Student: How does a nanobody grip a site that mixes greasy side chains, acidic groups and strand backbone in need of hydrogen bonds? The target is a gamma-butyrobetaine hydroxylase-like N-terminal domain-containing protein from Betaproteobacteria.

Target sequence: MSAAPGRSQASSHRSPQGEGTPVSADAVHPVDIVHHQASGQLDIGWSDGLQASMSSRDLRCACRCAACVKLRRDGLGPTPPATTRMTELHPVGEFGLQLCFDDGHDRGIYPWPYLRELSSTLASEA

Starting nanobody: QVQLVESGGGLVQPGGSLRLSCAASGSTGRGDSRGWYRQAPGKQRELVAHITRDGSAEYADSVKGRFTISRDNAKNTVYLQMNSLKPEDTAVYYCNERIYLRTGGRRIPIPLAHSWGQGTQVTVSS

A model of the two together, with the target as the first chain:
């Protein structure tokens, strides 16, 4: 930690000067993360009290990699089957998670702010 | 939001004792882990000890047998009892929150932006 506390008056939420810029302490962040391999559910508890359970299929549909963006723009999907499962989950620095699926798709990086957005959206559908 | 406040630092003679406290406010969800790090002048920050919500503790080799981390979940407070202090324990001590992804019976640490307090100075001087 640097020696310059109490000088942070900028609320522009721009902390990109440092490598591995952390999610700011004032931002909502995950505090509990469980992947249930059998059901394919990803459960995230958030610092503000929100609890979310999201299916592998819904997360696969929400992938924002270039190929999936193109599919959505073209009206073609992605349309994974209901049986879709996450097979691997990898932290990507302090940025978010890489989610890998049983269809071989592994290009999706899900930043923590995006996972928080999905948690709010998908939790309301339960 | 979780806010972490450290206290209990000070000046002590070698062989002395101090007890650090890290109080947290706000909802943190299940599975919280809290830890203490320290940073001596001119050195990199190092893990000292951490404790999970269920009370499992881990220590750096340099402090095993001298330091004890403990947790009062009712007060949402974590303590570091430091006994047999040595001059090399001189540092600013920081409290943080550690988060894990649980998948397939495994716990994978999430390198996330931690809630850090302001730090509390511990000085061990003859």
């Amino acid at each position: 930690m640097s020696a310059a506390p109490g000088r942070s008056q900028a609320s522009s939420h721009r902390s990109p000067q440092g490598e591995g810029t952390p999610v700011s302490a004032d931002a909502v962040h995950p505090v509990d993360i469980v992947h249930h391999q059998a059901s394919g559910q990803l459960d995230i508890g958030w610092s503000d009290g929100l609890q979310a359970s999201m299916s592998s299929r819904d997360l696969r549909c929400a992938c924002r990699c270039a190929a999936c963006v193109k599919l959505r723009r073209d009206g073609l999907g992605p349309t994974p089957p209901a049986t879709t499962r996450m097979t691997e989950l990898h932290p990507v620095g302090e940025f978010g998670l890489q989610l890998c699926f049983d269809d071989g798709h592994d290009r999706g990086i899900y930043p923590w702010p995006y996972l928080r957005e999905l948690s709010s959206t998908l939790a309301s559908e339960a | 939001q979780v806010q972490l406040v450290e206290s209990g630092g000070g000046l002590v003679q070698p062989g002395g004792s101090l007890r650090l406290s890290c109080a947290a406010s706000g909802s943190t969800g299940r599975g919280d882990s809290r830890g203490w790090y320290r940073q001596a002048p001119g050195k990199q920050r190092e893990l000292v000890a951490h404790i999970t919500r269920d009370g499992s503790a881990e220590y750096a080799d340099s402090v095993k047998g001298r330091f004890t981390i403990s947790r009062d979940n009712a007060k949402n407070t974590v303590y570091l009892q430091m006994n047999s202090l040595k001059p090399e324990d001189t540092a600013v001590y920081y409290c943080n929150e550690r988060i894990y992804l649980r998948t397939g019976g495994r716990r994978i640490p999430i390198p996330l932006a931690h809630s850090w307090g302001q730090g509390t100075q511990v000085t061990v001087s003859s």

Tutor: It starts mainly with its CDR3 loop, setting Leu101, Ile108 and Ile110 against a hydrophobic patch formed by target Ile33, Leu89, Pro91 and Trp112. Numbering runs sequentially along each chain, not by an antibody scheme. All structures and binding effects here are computed, not measured.

Student: Does R30L compromise binding relative to the start?

Tutor: No, it's predicted to match it, so the parent sequence stays. In CDR1, Arg30 grazes target Val31, Asp32 and Gln51, while leucine grazes only Val31. Binder Thr28 gains backbone bonding to target Ser47, without evident benefit.

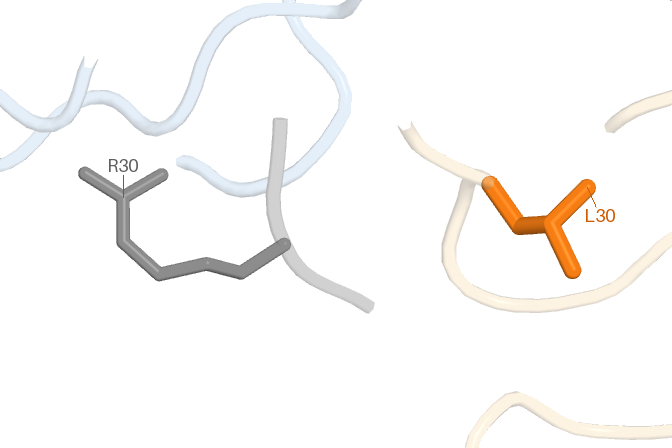
R30L, with the old side chain gray and the new orange; target residues, blue in close-ups, are too distant to appear here. These views use one predicted model apiece and draw its polar contacts as dashes; the text goes by what most predictions agree on, which may be fewer bonds.

Student: What happens if I introduce L101N?

Tutor: Predicted binding falls sharply. Leu101 rests against target Ile33 and Leu89, and with asparagine the binder cannot be placed reliably. A polar amide probably suits that greasy surface poorly.

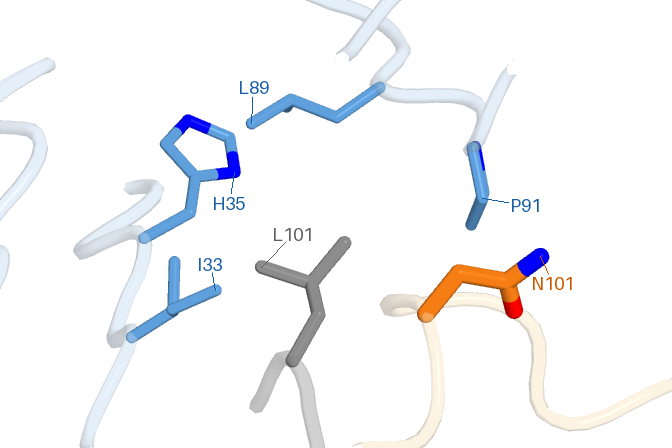
L101N overlaid on the earlier pose, with target Ile33, His35, Leu89 and Pro91.

Student: Does R30I compromise recognition of the target?

Tutor: No, predicted recognition improves, and this becomes the parent sequence. Isoleucine only brushes target Val31, but the pose shifts: binder Thr28 and Gly29 pair backbones with target Ser47, and Thr28 bonds to target Gly49, though binder Leu112 leaves target Trp112. Since leucine gives no gain, isoleucine's branching near the backbone may help position CDR1.

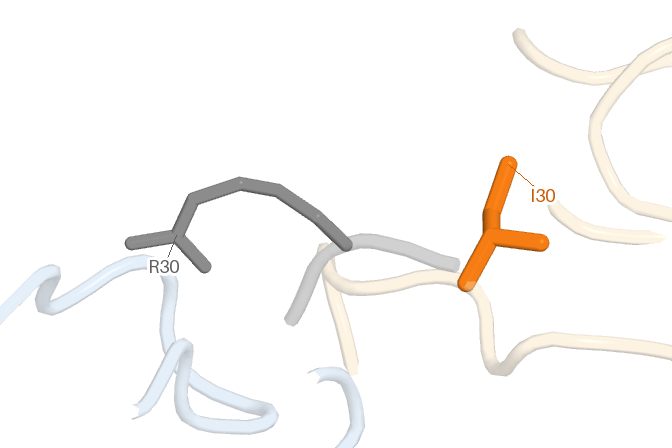
R30I, with no target residue near enough to draw.

Student: Evaluate A113F: better binder, worse or equivalent?

Tutor: Worse, by prediction. In CDR3, Ala113 skims target Glu94. Phenylalanine makes fuller contact, but the binder moves and loses CDR1 bonds to target Ser47 and Gly49, which likely outweighs it.

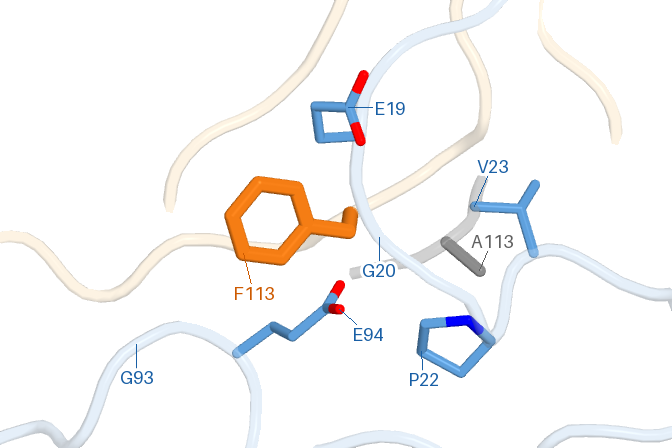
A113F near target Pro22, Val23, Gly93 and Glu94.

Student: Does G29L compromise binding relative to the parent sequence?

Tutor: Yes, modelled binding weakens. Binder Gly29's backbone bond to target Ser47 gives way to leucine packing against target Val31 and Ser47, and binder Thr28 loses its bond to target Gly49. Glycine may permit a loop shape that leucine resists.

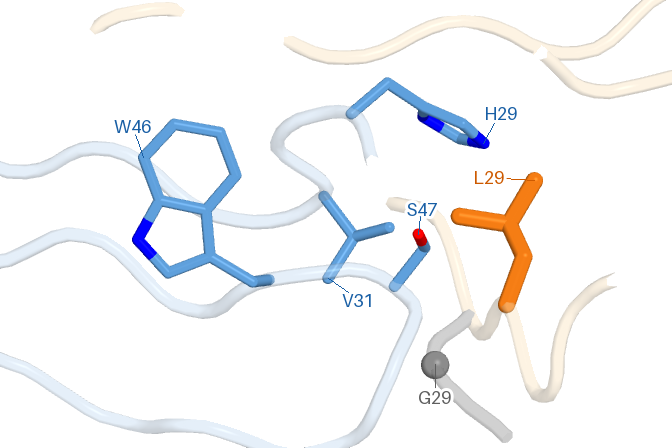
G29L beside target His29, Val31, Trp46 and Ser47.

Student: Suppose I introduce A113P. What happens to binding?

Tutor: It's predicted to decrease. Proline meets target Glu94 more fully than alanine does, but the pose changes, parting binder Val2 from target His29 and costing binder Thr28 bonds to target Ser47 and Gly49. Those distant losses may be the cause.

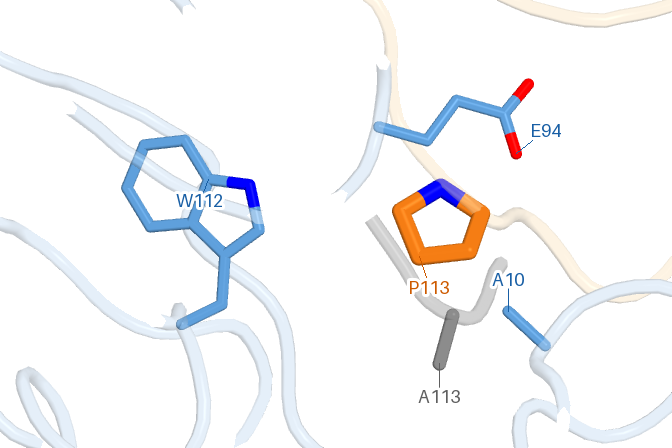
A113P with target Ala10, Glu94 and Trp112.

Student: Does T28N compromise recognition?

Tutor: Yes, computed recognition suffers. Binder Thr28 hydrogen-bonds to the backbone of target Ser47, Asp48 and Gly49, whereas asparagine holds no lasting contact. Polarity alone apparently cannot replace threonine's geometry.

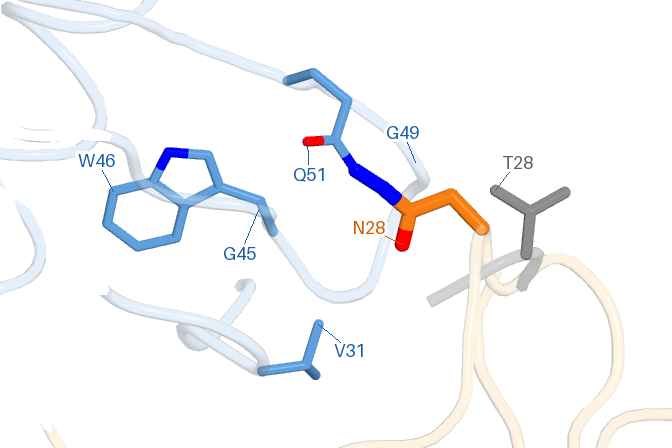
T28N near target Val31, Trp46, Gly49 and Gln51.

Student: Is the L112P variant better, worse or equivalent?

Tutor: A worse binder, in the prediction. Leu112 in CDR3 leans on target Pro30, and proline gives that up. The shifted binder gains contacts with target His29 and Glu94 but loses bonds to Val31, Ser47 and Gly49. Proline's rigidity may redirect the loop.

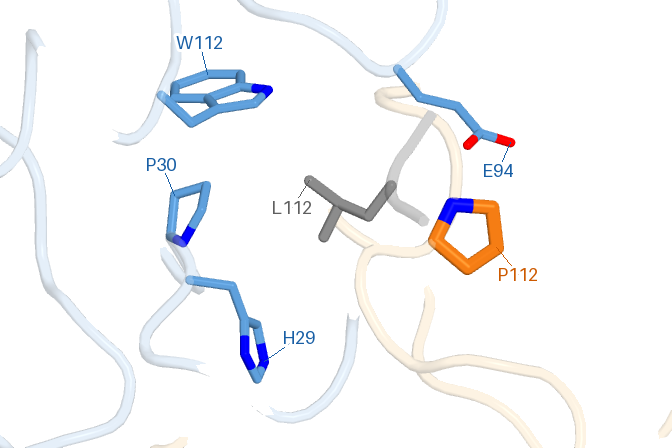
L112P with target His29, Pro30, Glu94 and Trp112.

Student: Do G31T, R53A and R102Q together compromise binding?

Tutor: Yes, the predicted loss is large. In CDR1, Thr31 lacks glycine's faint contact with target Val31. In CDR2, Ala53 loses arginine's bond to that valine's backbone and its salt bridge to target Asp32. In CDR3, Gln102 keeps backbone bonds to target Ile33 and His35 but also forfeits a bridge to Asp32. Abandoning that acid plausibly hurts, though the pose moves too and no swap is isolated.

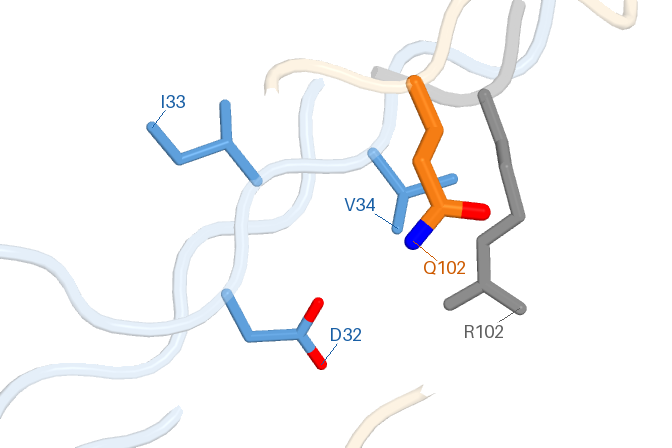
R102Q beside target Asp32, Ile33 and Val34.

Student: What happens if I combine I30V, I108M and I110N?

Tutor: Expected binding drops steeply, and no dependable pose emerges. In the parent sequence, Ile30 grazes target Val31, Ile108 covers target Pro91, and Ile110 meets target Ile33, Pro91 and Trp112. Asparagine facing that hydrophobic patch is a reasonable suspect, but the other swaps could contribute.

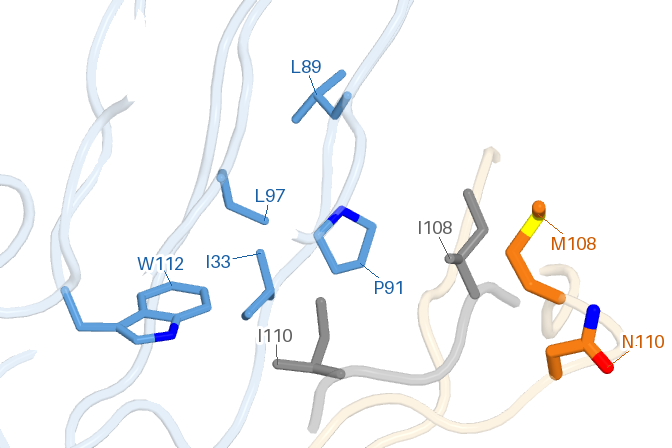
I110N and I108M overlaid on the earlier pose, with target Ile33, Leu89, Pro91, Leu97 and Trp112.

Student: Does D54G compromise recognition of the target?

Tutor: No, modelled recognition improves, and the swap is carried forward. Neither residue at this CDR2 position holds a target contact, although binder His114 gains packing and a hydrogen bond with target His29. Local contacts don't explain the gain; added flexibility or less negative charge might.

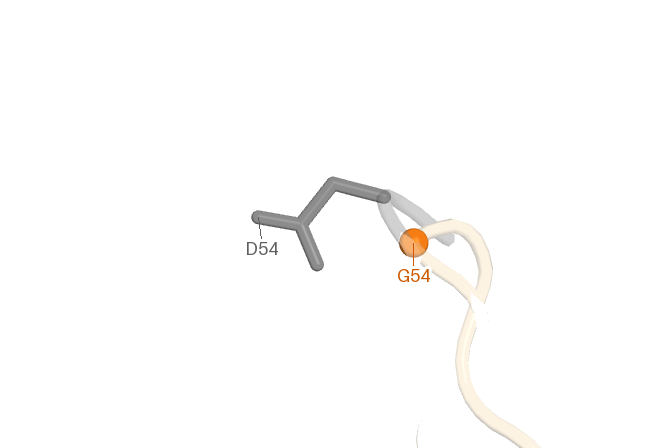
D54G, with no target residue within drawing range.

Student: Evaluate R98L, I99A and L112N together: better, worse or equivalent?

Tutor: Better, by prediction, making this the parent sequence. Within CDR3, Leu98 brushes target Val31 where arginine had no stable contact. Ala99 meets target Pro30 as well as the Val31 that isoleucine touched. Asn112 trades leucine's contacts with target Pro30 and Trp112 for packing and a hydrogen bond with His29.

The pose shifts, so binder Tyr100 pairs backbones with target Val31 and Ile33, and binder Leu101 reaches target Pro91, while binder Thr28 loses bonds to target Ser47 and Asp48. Longer strand pairing may explain the gain, but no single swap can take the credit.

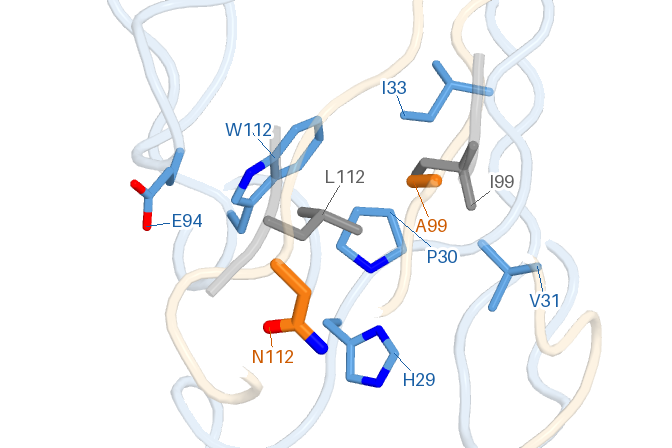
L112N and I99A with target His29, Pro30, Val31, Ile33, Glu94 and Trp112.

Student: Does L101M compromise binding?

Tutor: Yes, severely in the prediction. Binder Leu101 nestles among target Ile33, Leu89 and Pro91, and the methionine variant has no trustworthy placement. With asparagine also faring badly, this spot seems to need leucine's shape as well as its greasiness.

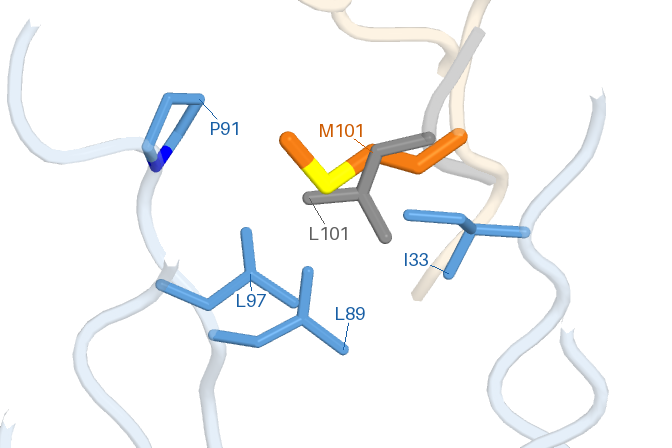
L101M among target Ile33, Leu89, Pro91 and Leu97.

Student: What happens if I introduce A113P into this parent sequence?

Tutor: Predicted binding stays about level, so alanine remains. Proline keeps the contact with target Glu94 and adds His29, while binder Ile30 settles against target Gly49. Its earlier penalty may vanish because this parent already lacks the Thr28 backbone pairing that was at stake.

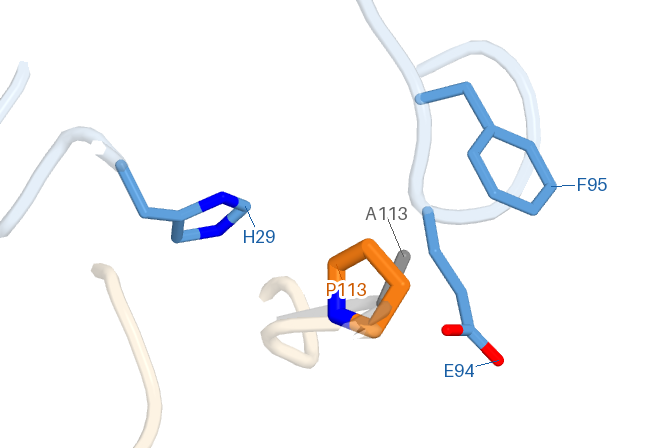
A113P beside target His29, Glu94 and Phe95.

Student: Do I30V, R102T and I110K compromise recognition?

Tutor: Yes, computed recognition is far poorer, with no reliable pose. Beforehand, binder Ile30 touches the target only lightly, Arg102 pairs with the backbone of target Ile33 and His35 while lying against Val34, and Ile110 contacts target Pro91 and Trp112. Lysine's charge probably suits that patch badly, but the effects can't be separated.

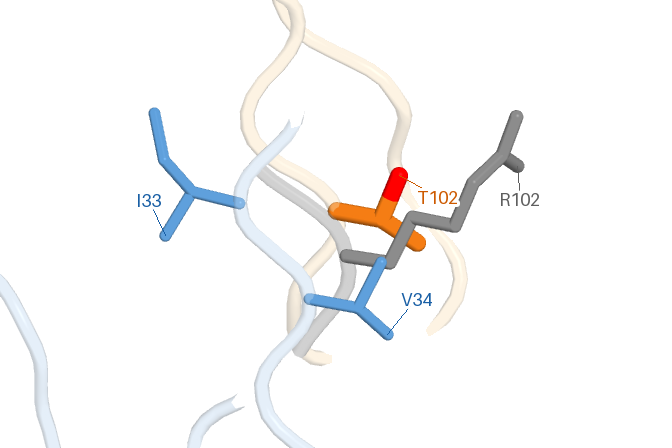
R102T next to target Ile33 and Val34.

Student: And E97K: better binder, worse or equivalent?

Tutor: Far worse, as modelled. Glu97 in CDR3 lies against target His29, whereas lysine bonds to the backbone of target Val31. In the altered pose, binder Ala99, Tyr100 and Leu101 lose target Pro30, Val31 and Pro91 respectively, and the binder's Asp32 nears the target's Asp32. Disrupted pairing and charge repulsion likely outweigh the new bond.

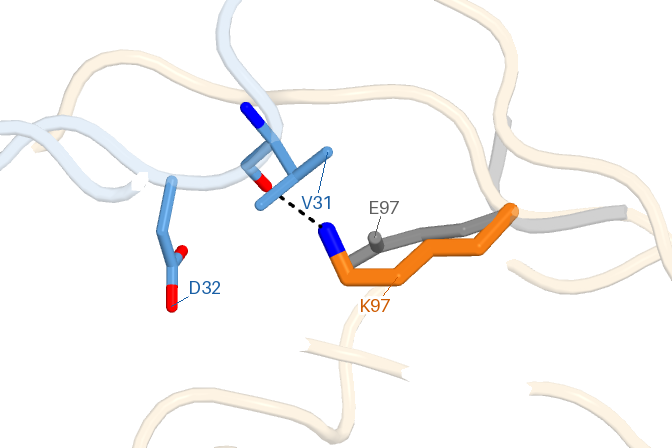
E97K with target Val31 and Asp32.

Student: Which design comes out best overall?

Tutor: The one carrying R30I, D54G, R98L, I99A and L112N. It is predicted to bind far better than the start, with a confidently modelled interface.

Final nanobody: QVQLVESGGGLVQPGGSLRLSCAASGSTGIGDSRGWYRQAPGKQRELVAHITRGGSAEYADSVKGRFTISRDNAKNTVYLQMNSLKPEDTAVYYCNELAYLRTGGRRIPIPNAHSWGQGTQVTVSS

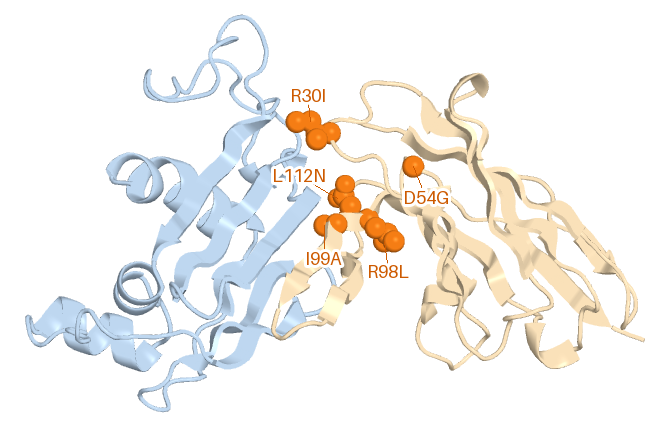
The final complex, with the target pale blue, the binder pale orange and side chains changed from the start as orange spheres.

Student: So what does this target want from a binder?

Tutor: The predictions favor a CDR3 that pairs its backbone, at Tyr100 and Arg102, with target Val31, Ile33 and His35. They favor branched hydrophobic side chains alongside: Leu101 against target Ile33, Leu89 and Pro91, and probably Ile108 and Ile110 over the target's Pro91 and Trp112 patch, though those change only in combinations. Around this core, the favored design sets small Ala99 against target Pro30 and Val31, and uses polar groups for hydrogen bonds, from Asn112 to target His29 and Thr103 to target His35. Ile30 and Gly54 seem to help the binder indirectly.

They disfavor asparagine or methionine at binder position 101, lysine at 97 and, less certainly, polar or charged residues at 110. Above all, they discourage buying a local contact at the cost of backbone hydrogen bonds, unless new pairing replaces them.